# Fitting a nanobody to an N-acetyltransferase surface

How does a binder cover a patch where aromatic rings lie beside charged side chains? The rings favor burial, while polar groups give up their water only at a cost. This is the problem posed by our target, an N-acetyltransferase domain-containing protein from a marine metagenome. All structures and binding effects here are computed predictions, with no experimental measurement behind them.

Target: MNMELKPVTVDDAEFLFDLLKQREGTVNISHKSLPDWKEHIQYVKKHDYQSWDIIWVENTRIGNIYLTKNNEIGIFIDKKFQFHGYGSKALEEFMKKNGKKRYLANINPTNYKSIQFFGKHGFTHIQNTYHKKID

Starting nanobody: QVQLVESGGGLVQAGDSLRLSCAASGRTSSILLMGWFRQAPGKERERVASIWVNSGYTDYADSVKGRFTISRDNAKRTLYLQMNTLKPEDTAVYYCAAVLRRSNLYWGQGTQVTVSS

Numbering runs sequentially along each chain, without an antibody scheme. Every swap is in the binder, and each mutant is compared with the working design, the best so far.

## Around target K80, F81 and H84

Q: Binder L33 in CDR1 rests on target F81 and H84, and binder V99 in CDR3 on target K80 and F81. Do L33W and V99Y improve the modelled fit?

A: No, predicted binding is far worse. No reliable pose emerges, perhaps because the larger rings crowd the site.

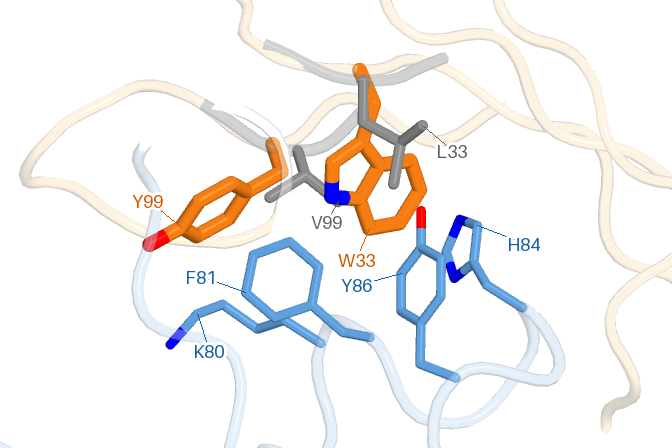
L33W and V99Y near target K80, F81, H84 and Y86, with old side chains gray, new ones orange and target residues blue. Only one of the repeated predictions is pictured each time, with dashes for its possible hydrogen bonds; some don't hold up in repeat predictions, and the text doesn't count them.

Q: Binder L105 in CDR3 leans on target K80. Would you expect L105Q to make the binder stick better?

A: Yes, predicted binding improves, and this becomes the working design. Q105 hydrogen-bonds to target H84, which leucine's side chain cannot do, and this plausibly helps. Binder F37 also gains contact with that histidine and binder R101 a backbone bond to target K80, while binder R47 loses its bond to target F83's backbone.

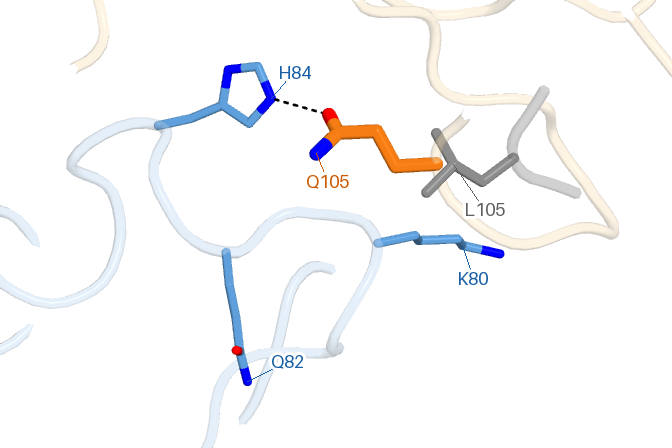
L105Q near target K80, Q82 and H84.

## CDR2 and the target's strands

Q: Binder W52 in CDR2 lies against target V57, E58, T60, I62 and F81 and hydrogen-bonds to target Y86. Could W52F, with V99Q beside target K80 and F81, cost some predicted grip?

A: Yes, the computed grip loosens greatly. No dependable pose remains. Phenylalanine is smaller and lacks the indole NH, but either swap could be responsible.

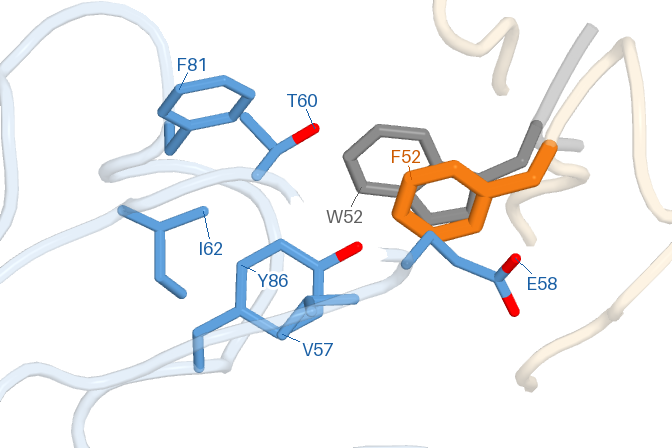
W52F among target V57, E58, T60, I62, F81 and Y86.

Q: Does W52Y alone improve modelled complementarity with that same patch?

A: No, predicted binding worsens sharply, and the binder has no credible placement. A ring with a hydroxyl apparently cannot reproduce tryptophan's breadth and bonding geometry.

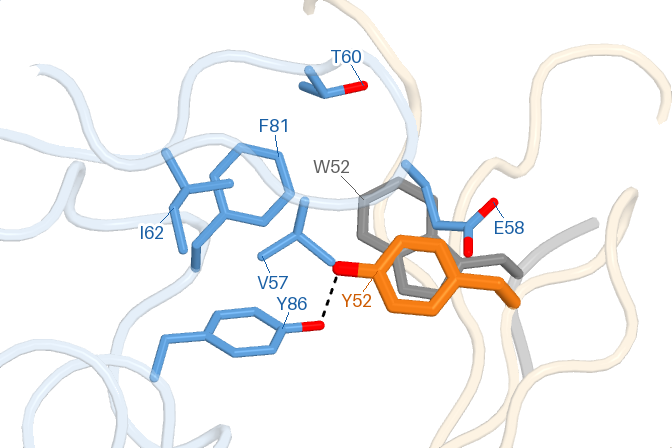
W52Y among target V57, E58, T60, I62, F81 and Y86.

## From the target's N-terminus to its K80 loop

Q: Binder Y57 in CDR2 touches target M1, and binder V99 touches target K80 and F81. In your view, will Y57F with V99I be predicted to stick better?

A: No, modelled binding is worse. Both positions keep their partners, but binder Q105 loses its bond to target H84, and binder F37 its contact with target F83. The binder may have shifted a little.

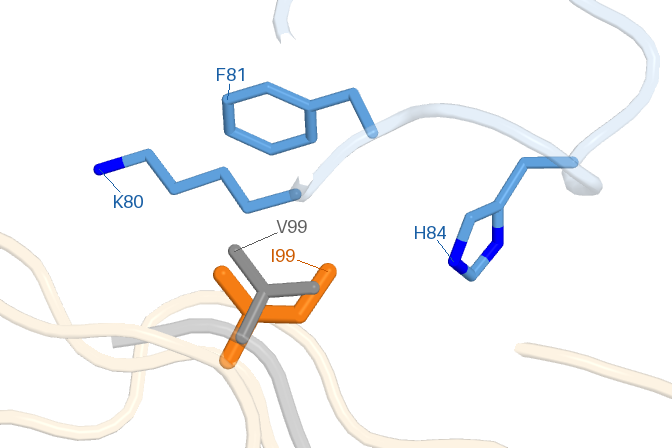
V99I near target K80, F81 and H84.

Q: Binder L100 in CDR3 only grazes target K80. Could L100Q, with V99M beside target K80 and F81, loosen the modelled grip?

A: Yes, the predicted loss is large. No pose is trustworthy; methionine may be too long here, though its effect is not isolated.

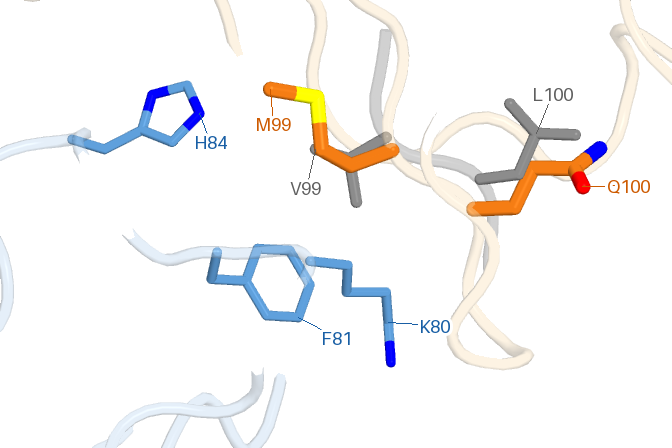
V99M and L100Q near target K80, F81 and H84.

Q: Do Y57N, replacing the ring on target M1, and L100F, at the fringe of target K80, improve the computed fit?

A: Yes, predicted binding improves, and both enter the working design. N57 meets target E58 and hydrogen-bonds to it, while F100 stays peripheral. An amide donor suits a carboxylate, so N57 is the likelier contributor, although the swaps are not separated.

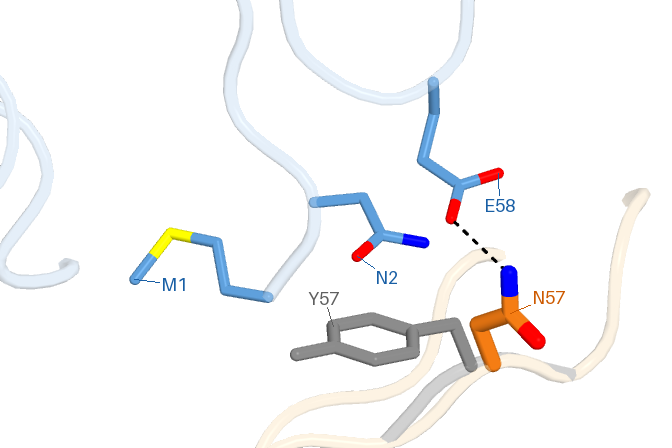
Y57N near target M1, N2 and E58.

Q: Binder N57 bonds to target E58, and binder Q105 to target H84. Would you predict tighter sticking from N57P with Q105Y?

A: No, computed binding worsens. P57 touches target M1 and E58, while Y105 just brushes target K80 and H84. Losing the amides' hydrogen bonds is a likely cause.

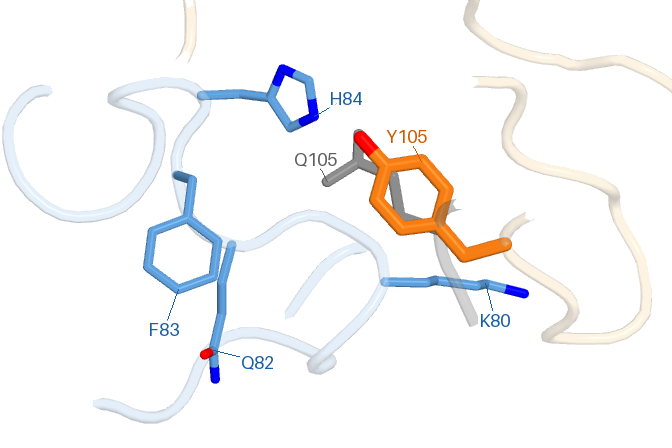
Q105Y near target K80, Q82, F83 and H84.

Q: Binder W52 spans the target's strand patch and bonds to its Y86; binder S103 in CDR3 skims target K80. Could W52Y with S103Y weaken the predicted hold?

A: Yes, the modelled hold is far weaker, with no reliable pose. W52Y does this alone, so we learn little about S103Y.

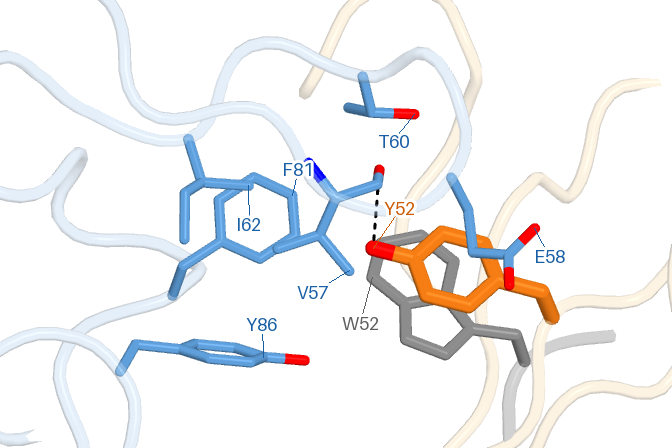
W52Y among target V57, E58, T60, I62, F81 and Y86.

Q: Binder V99 sits against target K80 and F81, while binder N104 in CDR3 hardly reaches that lysine. Do V99T and N104G improve modelled complementarity?

A: Yes, predicted binding improves, and the working design takes both. T99 keeps valine's contacts and adds a hydrogen bond to target K80's backbone, probably because it offers a hydroxyl within a similar shape. G104 remains marginal but could help the loop bend.

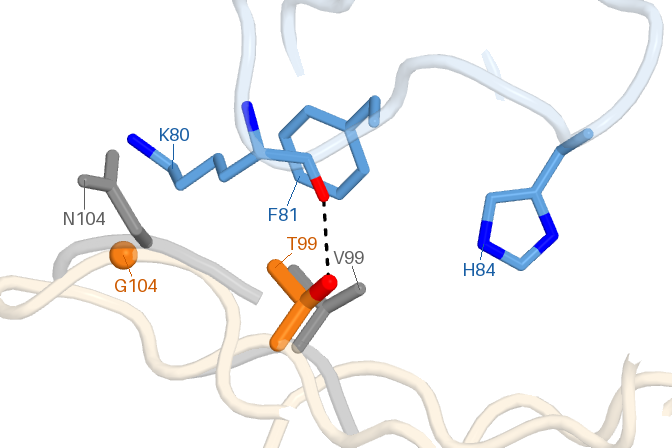
V99T and N104G near target K80, F81 and H84.

## The rim and the surface around target F81

Q: Binder S29 in CDR1 has no steady partner, and binder F100 grazes target K80. Do you expect S29F with F100Y to stick better?

A: No, predicted binding stays roughly where it was, and neither is kept. Both remain peripheral, although binder L32 now settles against target F81.

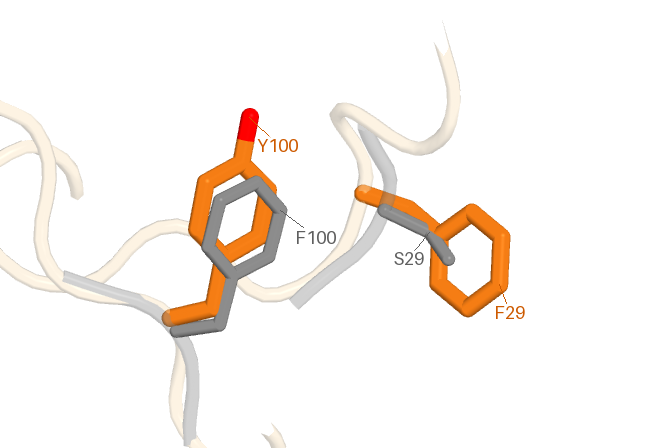
F100Y and S29F, with no target residue near enough to draw.

Q: Binder N54 in CDR2 makes no lasting target contact. Could N54A cost any modelled grip?

A: No, the predicted grip is about the same, presumably because alanine also lacks a partner. The working design keeps N54.

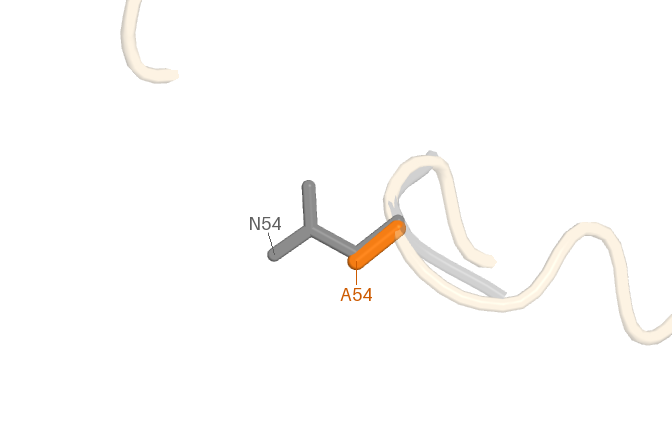
N54A, with no target residue near enough to draw.

Q: Binder T99 touches target F81 and bonds to target K80's backbone; binder R101 in CDR3 now only skims that lysine. Do T99Q and R101W improve the computed fit?

A: No, predicted binding is far worse, and no convincing pose appears. Glutamine is polar but may be too long; the bulky tryptophan could also interfere.

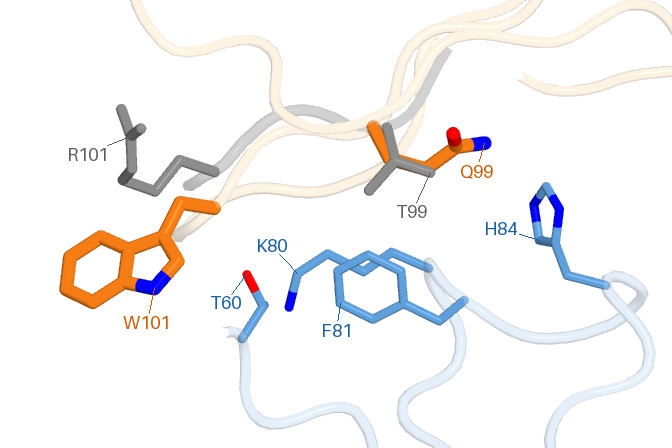
T99Q and R101W near target T60, K80, F81 and H84.

Q: Binder L33 rests on target F81 and H84, and binder G104 brushes target K80. What is your prediction: does L33I with G104E stick better?

A: No, modelled binding is much worse. I33 keeps the same partners and E104 has no steady one, so the contacts do not explain a loss this large.

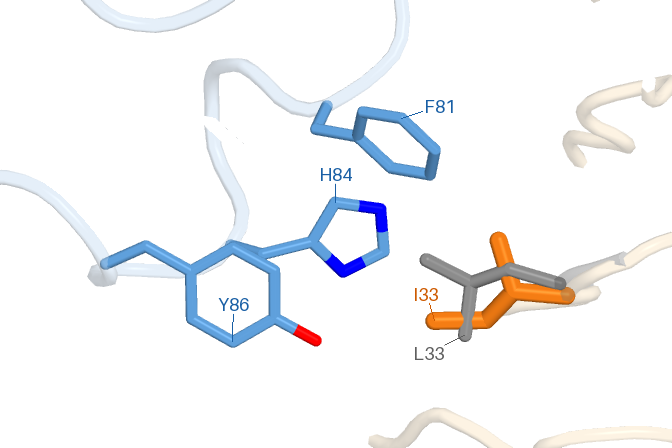
L33I near target F81, H84 and Y86.

Q: Binder R101 scarcely meets target K80. Could R101K loosen the predicted grip?

A: No, the computed grip stays much as before, and R101 is retained. Lysine preserves the charge and the glancing contact, which probably explains the tolerance.

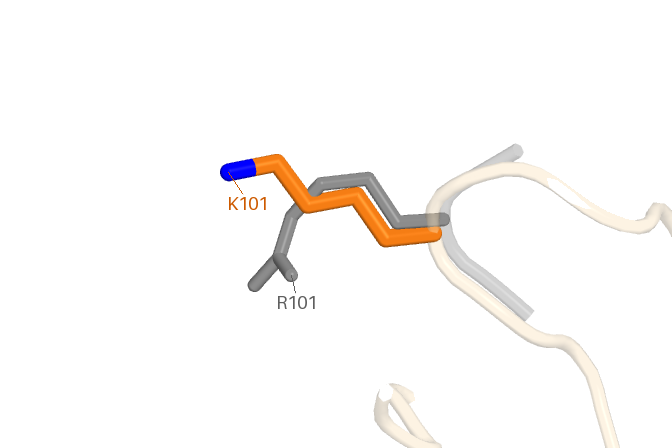
R101K, with no target residue near enough to draw.

Q: Binder L32 in CDR1 grazes target F81, while binder L33 lies on target F81 and H84. Do L32K and L33N improve modelled complementarity?

A: No, predicted binding falls steeply. K32 touches and hydrogen-bonds to target T60, but N33 merely brushes target H84, and binder T99 loses its bond to target K80's backbone. Those losses probably outweigh the new bond.

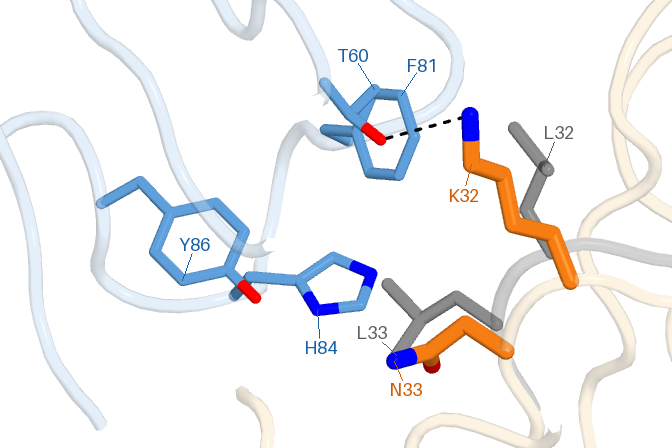
L33N and L32K near target T60, F81, H84 and Y86.

Q: Binder G104 lies at the edge of target K80. Would you expect G104R to make the binder stick better?

A: No, predicted binding worsens. Arginine makes only the same faint contact. Repulsion from the lysine or loss of glycine's backbone freedom could be the reason.

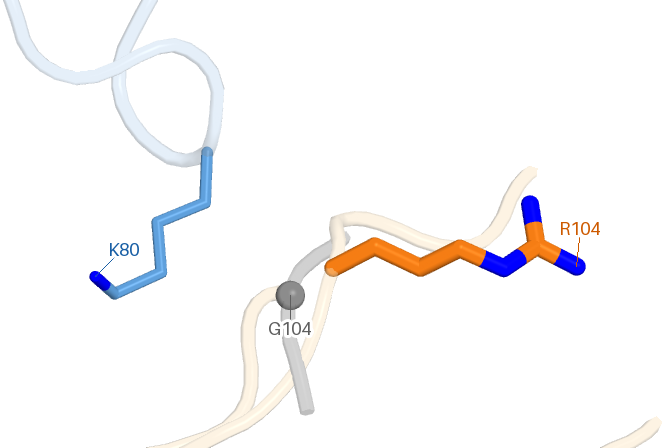
G104R near target K80.

Q: Binder L33 contacts target F81 and H84, and binder D59 in CDR2 skims target M1. Could L33P with D59V cost some computed grip?

A: Yes, the predicted grip loosens greatly. Yet P33 keeps its partners, V59 settles on target M1, and contacts appear elsewhere, including binder E44 with target Q116. Contacts leave this unexplained; proline may strain the backbone.

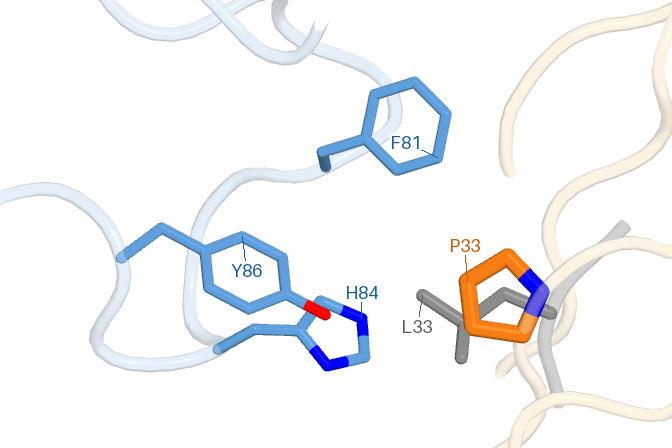
L33P near target F81, H84 and Y86.

## The whole interface

The best design carries Y57N, V99T, L100F, N104G and L105Q, and is predicted to bind far better than the start, with a confidently modelled interface.

Final sequence: QVQLVESGGGLVQAGDSLRLSCAASGRTSSILLMGWFRQAPGKERERVASIWVNSGNTDYADSVKGRFTISRDNAKRTLYLQMNTLKPEDTAVYYCAATFRRSGQYWGQGTQVTVSS

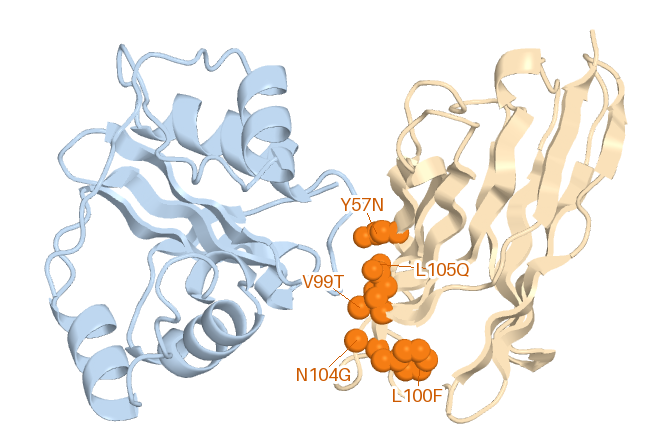
The final complex, with the target pale blue, the binder pale orange and side chains that differ from the start as orange spheres.

What does this target want? The predictions favor tryptophan at binder position 52, spread across the target's strands and bonded to its Y86, and leucine at binder position 33, against target F81 and H84. The binder's framework adds F37, R47 and W107 around target F83 and H84.

Nearby, they favor modest polar side chains: binder S55 and N57 bonded to target E58, and binder T99 to target K80's backbone. Glutamine is preferred at binder position 105, although the final model shows it against target K80, without its earlier bond to target H84.

On the binder, the predictions argue against smaller rings at 52 and arginine in place of glycine at 104. They also discourage replacing L33 or putting long side chains at 99, though that evidence comes entirely from paired swaps. The rim swaps S29F, N54A, F100Y and R101K leave predicted binding about the same.